Binder design against the bHLH168-like transcription factor of Carica papaya

Target sequence: MERASSSRQHRNIQERNRRLRMRELCSTLVSLLPPQPTRVTVYELIGEAANYINQLKERIKAANDERNQVLKLLGGGNGDRTGEEIRAVVKLTSRNQCSLEVNIISGTNKTFMLHEVISILQEEGAQVSNIALHNIVGHRTIYVIHSQAINSRIGLETSRIEERLLDLLC

Starting minibinder sequence: MSERAALLAYAQDRGLDIPGPDISLSFYRDDDDRELLLVVVRRSDDDPDDVEVFLYAYRDGRVVELPQ

The predicted pose of the binder on its target:
């Protein structure tokens, strides 16, 4: 007979503590929401957050594979050439005139702070709504930054934004 | 520094380098005119319920983690 009672007891205590902390956080989140005509349970809020993360993960995994291929083609995968770390790669994607997605792939040494990136975007009239970080093999991190034009009638100067971000990141 | 930049800087100082495959940061503004930052950290690829949630609020030049 396999003795596993000590490990199981330790797991149960940690699960209980994690659940209590989650409940307290979710209670706080519910108090911040507008009154709802239908009650929203704690599990529904946590589940929606987890589902959102899973959806972002799948989108970023696909983009990560593409960007890793681009990094290799740009010489990052040239094995006998050494010296420089892989520098940050920046790509701006605009699906419409009111939104801007900024993708940043950092190397092994991060040379920027995210608050500096969002400051540039906000100065250019883009308000950041969400940032996703994905840690990938090789100690690279992919940042996906979603923003919207504060004034959709003016739009965003994408080329100027790209130049400013490249100056910050490189 | 803008409110969103201050929230992000505070969260980065507290450990956005936390090990995990995925991190999501979302900005909200509540009815009390506070800027909020919701951070969701996914710890495991195998357990969709293994997440950690942090909430930060900015008011009057200060960032605090909620609940206080």
């Amino acid at each position: 007979m396999e003795r596993a009672s000590s490990s199981r007891q330790h797991r149960n205590i940690q699960e209980r503590n994690r659940r209590l902390r989650m409940r307290e956080l979710c209670s706080t989140l519910v108090s911040l929401l507008p009154p709802q005509p239908t009650r929203v349970t704690v599990y529904e809020l946590i589940g929606e957050a987890a589902n959102y993360i899973n959806q972002l993960k799948e989108r970023i995994k696909a983009a990560n594979d593409e960007r890793n291929q681009v990094l290799k083609l740009l010489g990052g995968g040239n094995g006998d050439r050494t010296g420089e770390e892989i520098r940050a790669v920046v790509k701006l994607t605009s699906r419409n005139q009111c939104s801007l997605e900024v993708n940043i792939i950092s190397g092994t040494n991060k040379t920027f702070m995210l608050h500096e990136v969002i400051s540039i975007l906000q100065e250019e009239g883009a308000q950041v709504s969400n940032i996703a970080l994905h840690n990938i093999v090789g100690h690279r991190t992919i940042y996906v930054i979603h923003s919207q034009a504060i004034n959709s009638r003016i739009g965003l100067e994408t080329s100027r934004i790209e130049e400013r971000l490249l100056d910050l990141l490189c | 520094m803008s409110e969103r930049a201050a929230l992000l800087a505070y969260a980065q100082d507290r450990g956005l380098d936390i090990p995990g495959p995925d991190i999501s940061l979302s900005f909200y503004r509540d009815d009390d005119d506070r800027e909020l930052l919701l951070v969701v950290v996914r710890r495991s690829d195998d357990d969709p319920d293994d997440v950690e949630v942090f909430l930060y609020a900015y008011r009057d030049g200060r960032v605090v983690e909620l609940p206080q």

All structures and effects on binding described here are computed predictions, not measurements.

Trial 1. Is the Gln12Tyr + Val40Met variant of the binder worth pursuing for binding? Prediction: No, it binds worse than the starting design, which remains the reference (the best design so far). In the binder's helix, Gln12 rests against the target's Leu114 and hydrogen-bonds to its backbone, whereas tyrosine only grazes target Lys110 and Met113. Met40, in the second strand, newly reaches target Ala49 and Tyr52, perhaps too little to offset that loss.

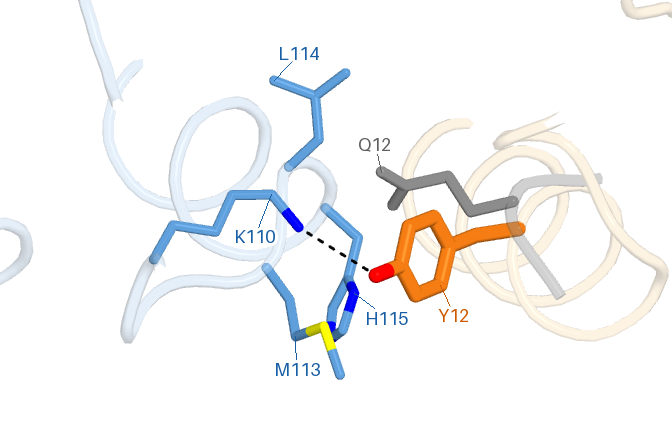
Gln12Tyr near target Lys110, Met113, Leu114 and His115, with the old side chain gray, the new one orange and target residues blue. Dashes in these pictures mark polar contacts in a single prediction; the text counts only contacts that most of the models share.

Trial 2. Would the Arg4Lys + Asp30Trp variant bind the target more weakly than the reference, or more strongly? Prediction: Much more weakly, most likely. The helix residue Arg4 lies against target Gln127 and hydrogen-bonds to the Val128 backbone, while Asp30, in the first strand, just brushes target Leu32. Lysine keeps arginine's charge but lacks its flat, hydrogen-bonding head. The variant cannot be placed reliably on the target, so neither change can be singled out.

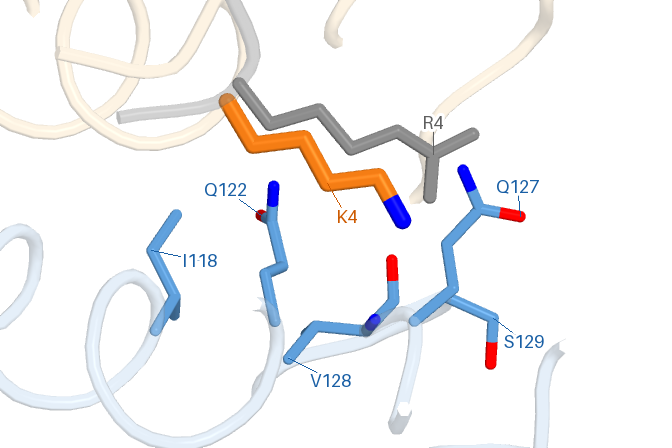
Arg4Lys overlaid on the earlier pose, with target Ile118, Gln122, Gln127, Val128 and Ser129.

Trial 3. If Met1Glu + Ile23Leu were adopted, would it be worth keeping for binding purposes? Prediction: No, binding declines with it. The terminal Met1 hardly meets target His115, and Glu1 forms a backbone hydrogen bond to target Gln122. In the first strand, Leu23 retains isoleucine's backbone pairing with target Leu133 and also leans against that residue. These contacts do not explain the decline.

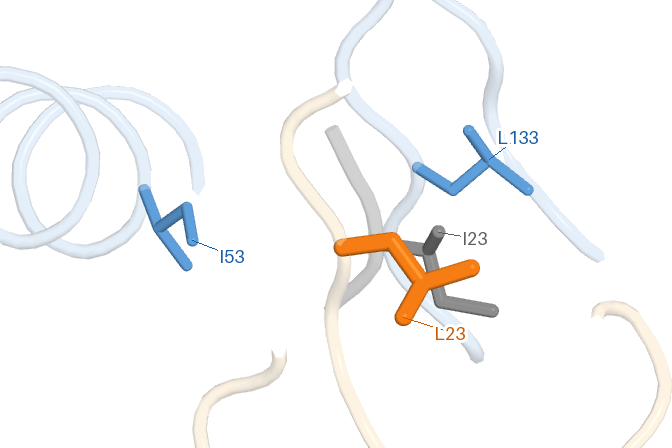
Ile23Leu beside target Ile53 and Leu133.

Trial 4. True or false: Ile23Trp would boost the binder's affinity for the target. Prediction: False; affinity falls sharply. Tryptophan keeps the pairing with target Leu133 and presses against Leu114, Ile131 and Leu133. However, the binder shifts, and despite some new contacts it loses the hydrogen bonds from its Gln12 to target Leu114 and from its Pro21 to target Asn135. The large ring may fit only by displacing the surrounding interface.

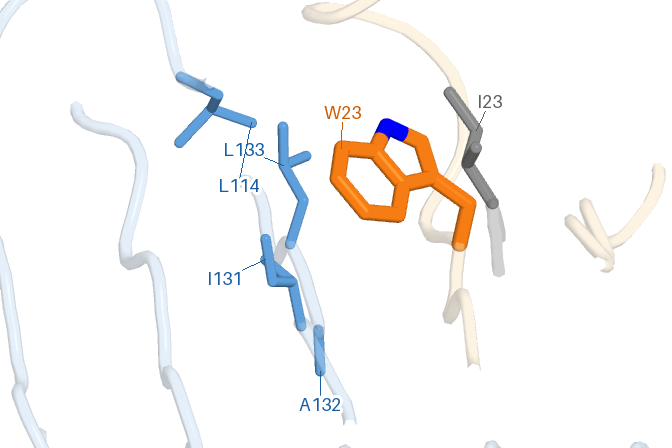
Ile23Trp among target Leu114, Ile131, Ala132 and Leu133.

Trial 5. Assuming the Asp49Tyr + Leu55Ile variant were built, would it beat the reference at binding the target? Prediction: Probably not; it would fall short. Leu55, in the third strand, sits against Thr28 and Leu29 of a target helix. Isoleucine makes no lasting contact there, possibly because it branches closer to the backbone, and the binder moves. Loop residue 49 also loses its faint touch on target Arg18.

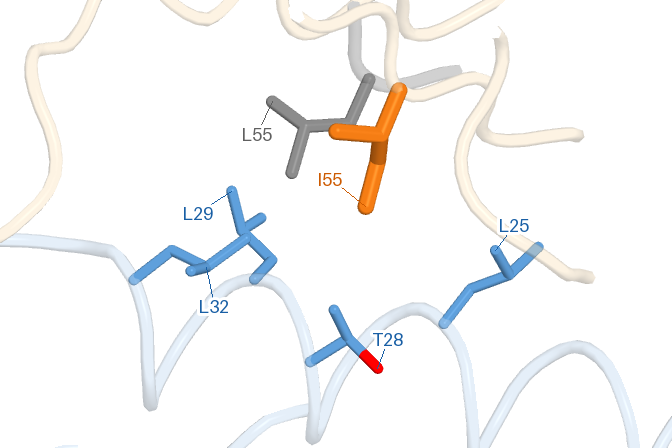
Leu55Ile facing target Leu25, Thr28, Leu29 and Leu32.

Trial 6. How would you describe the impact of Leu8Phe + Val53Phe on binding? Prediction: Negative, most likely. The helix residue Leu8 nestles among target Leu114, His115, Ile118 and Ile131. Phenylalanine loses Ile131, and nearby Gln12 of the binder lets go of Leu114, suggesting that the ring disturbs the helix's fit. In the third strand, Phe53 adds target Met22 and Ile46 to valine's contact with Leu25.

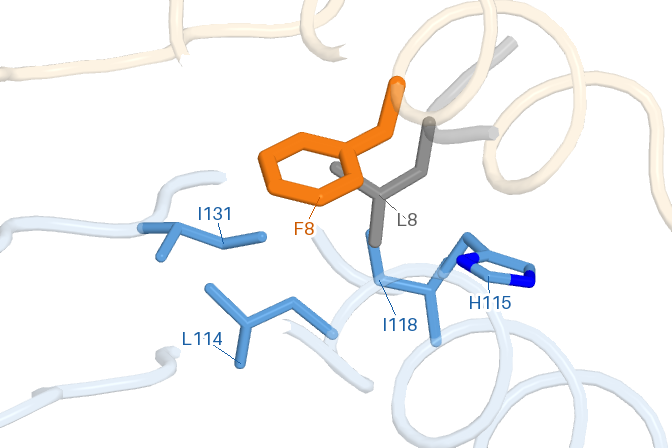
Leu8Phe with target Leu114, His115, Ile118 and Ile131.

Trial 7. Is the Leu8His variant worth pursuing for binding? Prediction: No, it binds far worse. Leucine's contacts with target Leu114, His115, Ile118 and Ile131 give way to a complex with no dependable arrangement. This lone change shows that position 8 matters, probably because a polar ring suits this largely hydrophobic patch poorly.

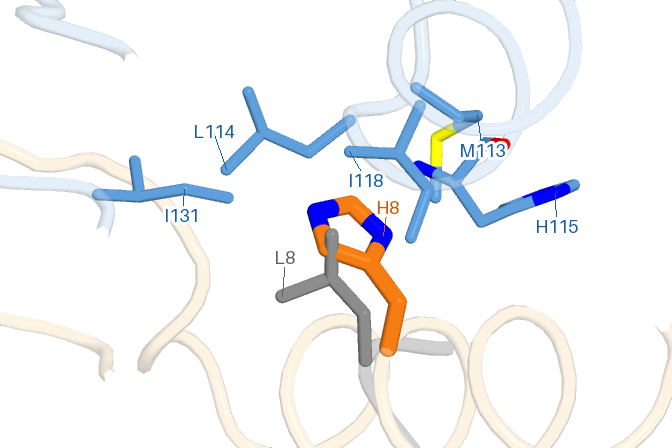
Leu8His overlaid on the earlier pose, with target Met113, Leu114, His115, Ile118 and Ile131.

Trial 8. Would the Arg4Thr + Asp30Lys variant bind more weakly than the reference, or more strongly? Prediction: Far more weakly, most likely. The short threonine trades arginine's hold on target Gln127 and Val128 for Ile118 and Gln122, while Lys30 meets target Pro34. The binder shifts, its Leu8 leaving target Ile118 and its Gln12 leaving Leu114. Arg4 may anchor the helix, but both trials replacing it also change Asp30.

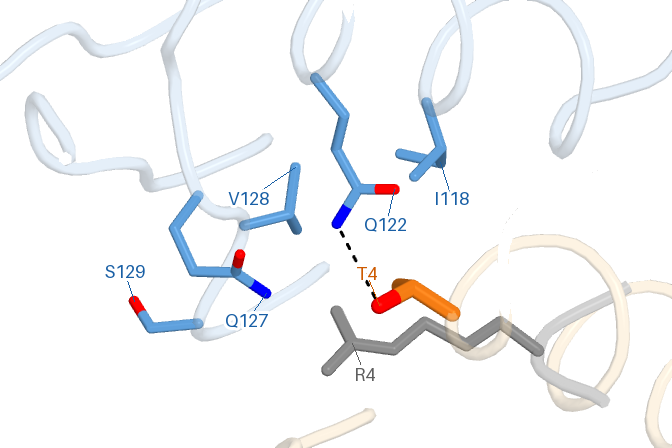
Arg4Thr near target Ile118, Gln122, Gln127, Val128 and Ser129.

Trial 9. If Ser2Thr + Leu16Tyr were adopted, would it be worth keeping for binding? Prediction: No, binding declines. Just ahead of the helix, threonine preserves serine's hydrogen bond to target Gln122. In the loop after the helix, Leu16 skims target Leu114, while tyrosine finds no stable partner. Such small differences leave the cause unclear.

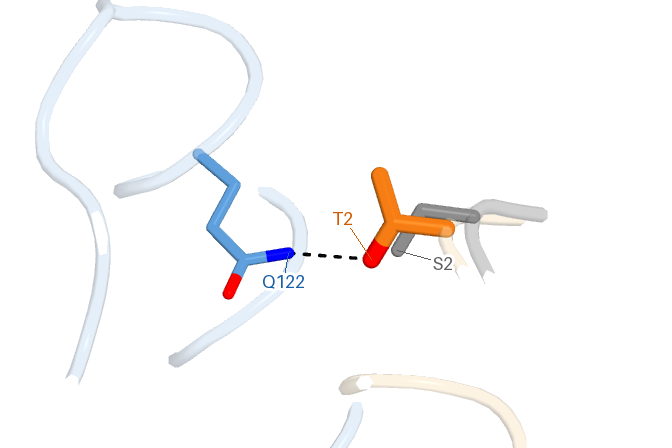
Ser2Thr beside target Gln122.

Trial 10. True or false: Gln12Glu would boost the binder's affinity for the target. Prediction: True, affinity goes up, and this variant becomes the reference. Glutamate keeps glutamine's contacts with target Leu114, adds packing against Met113, and hydrogen-bonds to both the backbone and side chain of His115. A carboxylate is well suited to accepting bonds from backbone NH groups exposed at the start of a helix. That plausibly outweighs the lost bond between binder Ser24 and target Asn130.

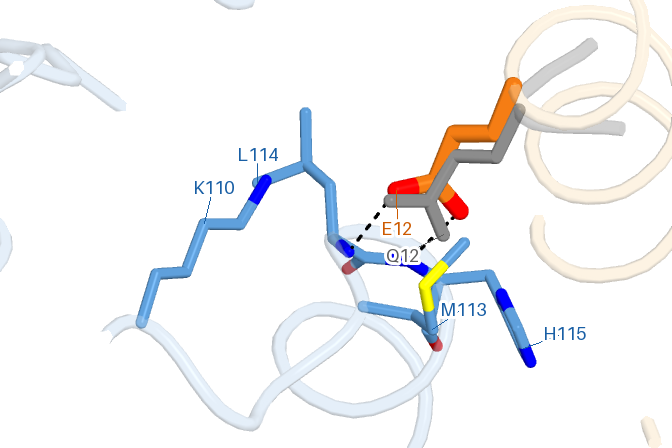
Gln12Glu with target Lys110, Met113, Leu114 and His115.

Trial 11. Assuming Phe27Met + Arg42Lys were built on this new reference, would it bind the target better? Prediction: Probably not; they would be even, and the reference stands. In the first strand, Met27 keeps the backbone pairing with target Ser129 and packs against Val128 and Ile131 instead of Val128 and Ser129. A flexible hydrophobic chain seems able to stand in for the ring. In the second strand, Lys42 hydrogen-bonds to target Asn54, which arginine only grazed.

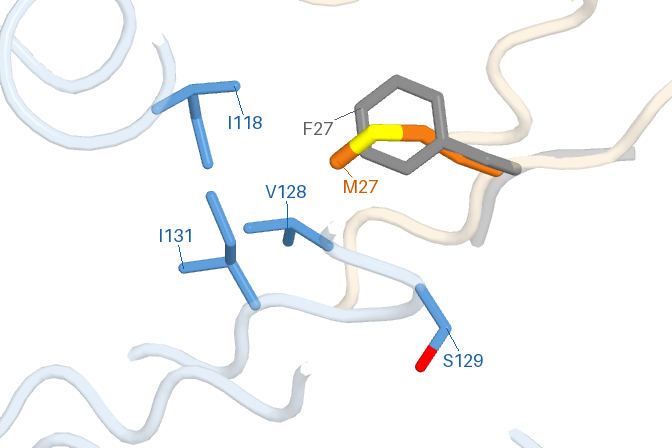
Phe27Met near target Ile118, Val128, Ser129 and Ile131.

Trial 12. How would you describe the impact of Leu25Met + Asp49Met on binding? Prediction: Negative, most likely. In the first strand, Met25 retains leucine's packing and backbone pairing with target Ile131 and adds contacts with Asn130 and Leu133. Met49 loses aspartate's marginal contact with target Tyr43, and the binder shifts. The contacts offer no clear reason for the drop.

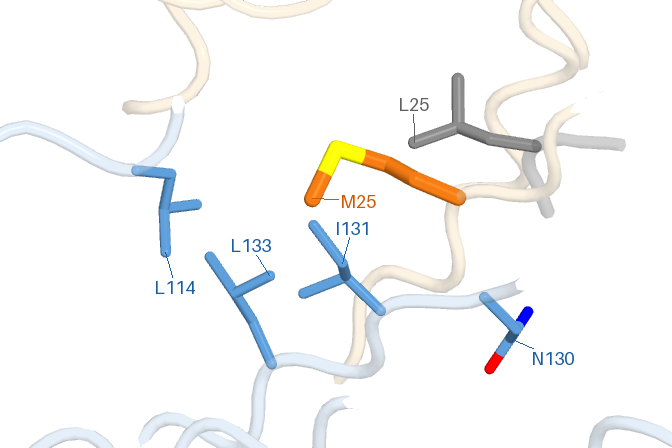
Leu25Met among target Leu114, Asn130, Ile131 and Leu133.

Trial 13. Is the Phe27Glu + Tyr28His variant worth pursuing for binding? Prediction: No, it binds much worse. In the reference, Phe27 covers target Val128 and Ser129, and its neighbor Tyr28 rests on target Leu33. The variant has no trustworthy bound arrangement. Since methionine appears tolerated at 27, burying a charge there is a plausible cause, though His28 may contribute.

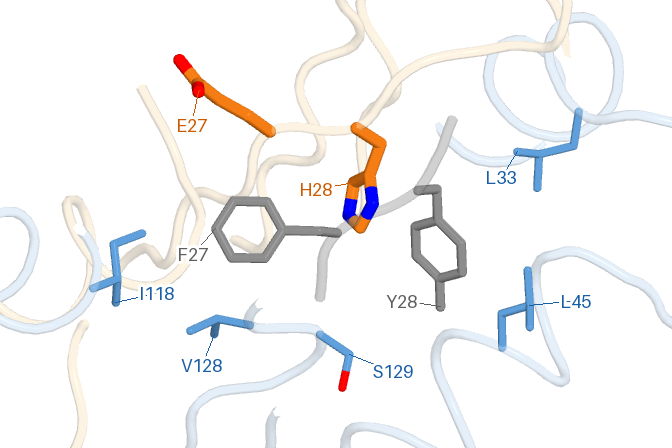
Phe27Glu + Tyr28His overlaid on the earlier pose, with target Leu33, Leu45, Ile118, Val128 and Ser129.

Trial 14. With Glu12 now in place, would the Ile23Trp variant bind more weakly than the reference, or more strongly? Prediction: More weakly, most likely. Isoleucine already packs and pairs with target Leu133 here, and tryptophan merely does the same. The binder shifts again, and although its Arg4 and Ser24 gain hydrogen bonds, the result fits the idea that the ring is too bulky.

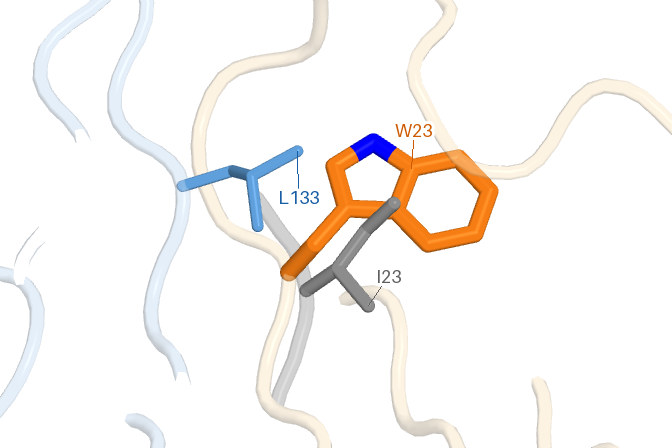
Ile23Trp beside target Leu133, with the old binder overlaid on the new pose.

Trial 15. If Asp30Val + Phe54Trp were adopted, would it be worth keeping for binding? Prediction: No, binding declines with it. Asp30 now lies against target Leu32, and Phe54, in the third strand, lightly touches target Leu25. Neither replacement holds a contact, so the added hydrophobic surface seems to go unused. The binder also moves, and its Ser2 loses the hydrogen bond to target Gln122.

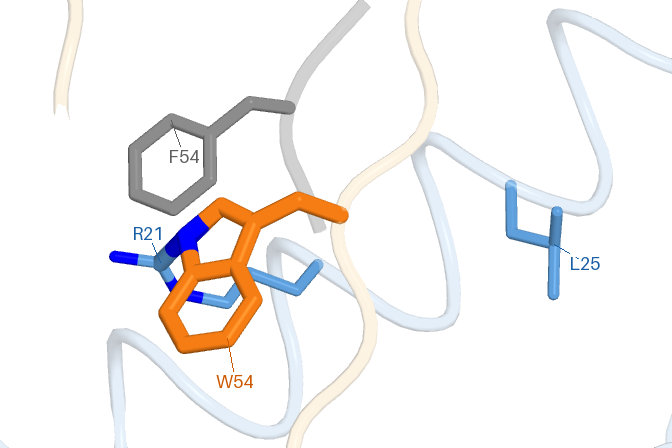
Phe54Trp near target Arg21 and Leu25.

Trial 16. True or false: Asp17Tyr + Leu38Ile would boost the binder's affinity. Prediction: False; affinity stays about level, so the reference is retained. The loop residue Asp17 forms a salt bridge with target Lys110, which tyrosine exchanges for packing against target Leu133 as the binder shifts. The two may roughly cancel. In the second strand, Ile38 meets target Leu29 as leucine does.

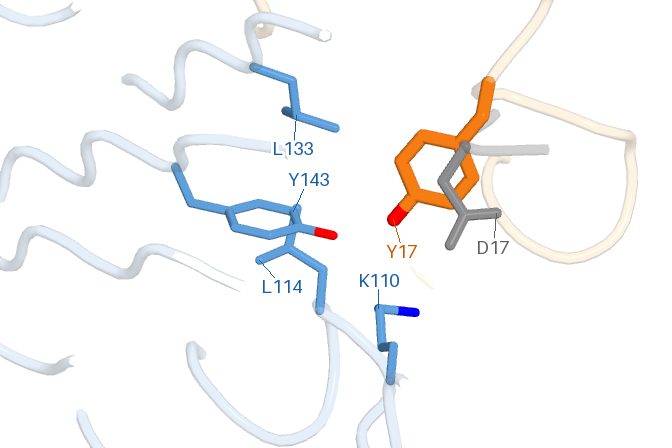
Asp17Tyr with target Lys110, Leu114, Leu133 and Tyr143, the old binder overlaid on the new pose.

Trial 17. Assuming the Pro21Trp + Gln68Asp variant were built, would it beat the reference at binding the target? Prediction: Most likely, yes, and both changes enter the reference. Pro21, early in the first strand, only skims target Leu133 and Asn135 in the previous reference, whereas Trp21 hydrogen-bonds to Asn135 through its backbone. Replacing proline supplies a backbone NH, which may matter more than the new ring. As the binder shifts, its Gly20 loses a bond to Asn135, but its Leu16 engages target Leu133 and Asn135, and its Glu12 forms a salt bridge with target Lys110. Terminal residue 68 has no lasting contact before or after, though its effect is not tested separately.

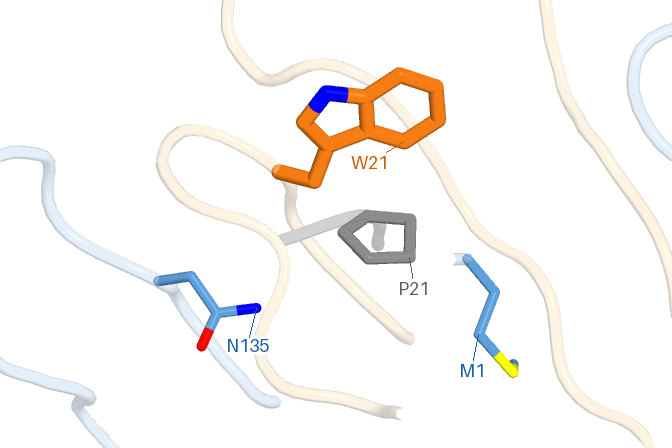
Pro21Trp near target Met1 and Asn135.

Trial 18. How would you describe the impact of Asp22Asn on binding? Prediction: Negligible, most likely, and the change is not kept. In the first strand, Asp22 packs against and hydrogen-bonds to target His134. Asparagine keeps that bond and adds one to target Arg67 as the binder shifts, suggesting that a negative charge is dispensable here.

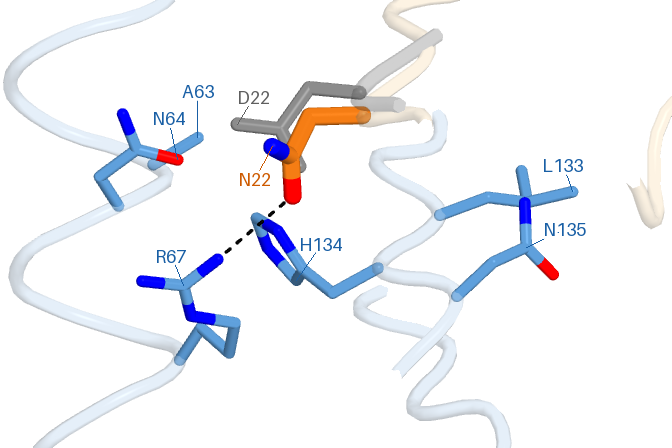
Asp22Asn with target Ala63, Asn64, Arg67, Leu133, His134 and Asn135.

The best design overall carries Gln12Glu + Pro21Trp + Gln68Asp and is predicted to bind better than the starting design, with a confidently modelled interface.

Final sequence: MSERAALLAYAEDRGLDIPGWDISLSFYRDDDDRELLLVVVRRSDDDPDDVEVFLYAYRDGRVVELPD

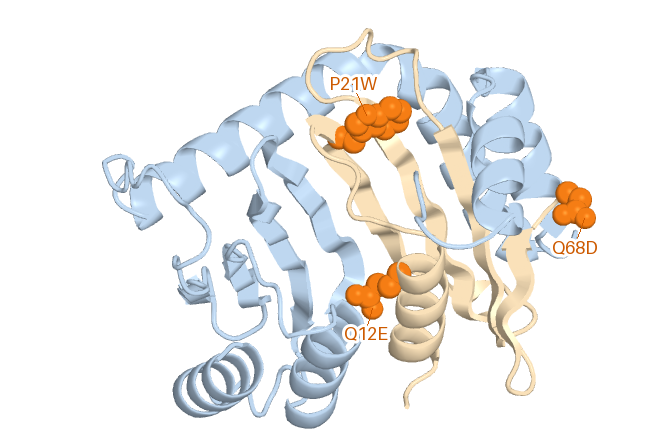
The final complex, with the target pale blue, the binder pale orange and the side chains that differ from the start as orange spheres.

Against this target, the predictions favor a binder strand, residues 20 to 27, that pairs along the target's strand from Ser129 to Asn135. They favor an available backbone NH at binder position 21, isoleucine at 23, leucine at 25, and phenylalanine or methionine at 27. Aspartate and asparagine serve about equally at 22, opposite target His134.

In the binder's helix, they favor leucine at 8 against target Leu114, His115 and Ile118, and glutamate at 12 to hydrogen-bond with Leu114 and His115 within reach of Lys110. Arg4, bonded to the target's Val128 backbone, and Leu55, facing the target helix around Leu32, look worth preserving, though that evidence comes from paired changes.

The predictions most clearly disfavor histidine at 8 and tryptophan at 23 and, less certainly, aromatic rings at 8 or 12 and a negative charge at 27. Extra contacts from a larger side chain are no assurance of better predicted binding, especially when they come at the expense of existing hydrogen bonds to the target's backbone.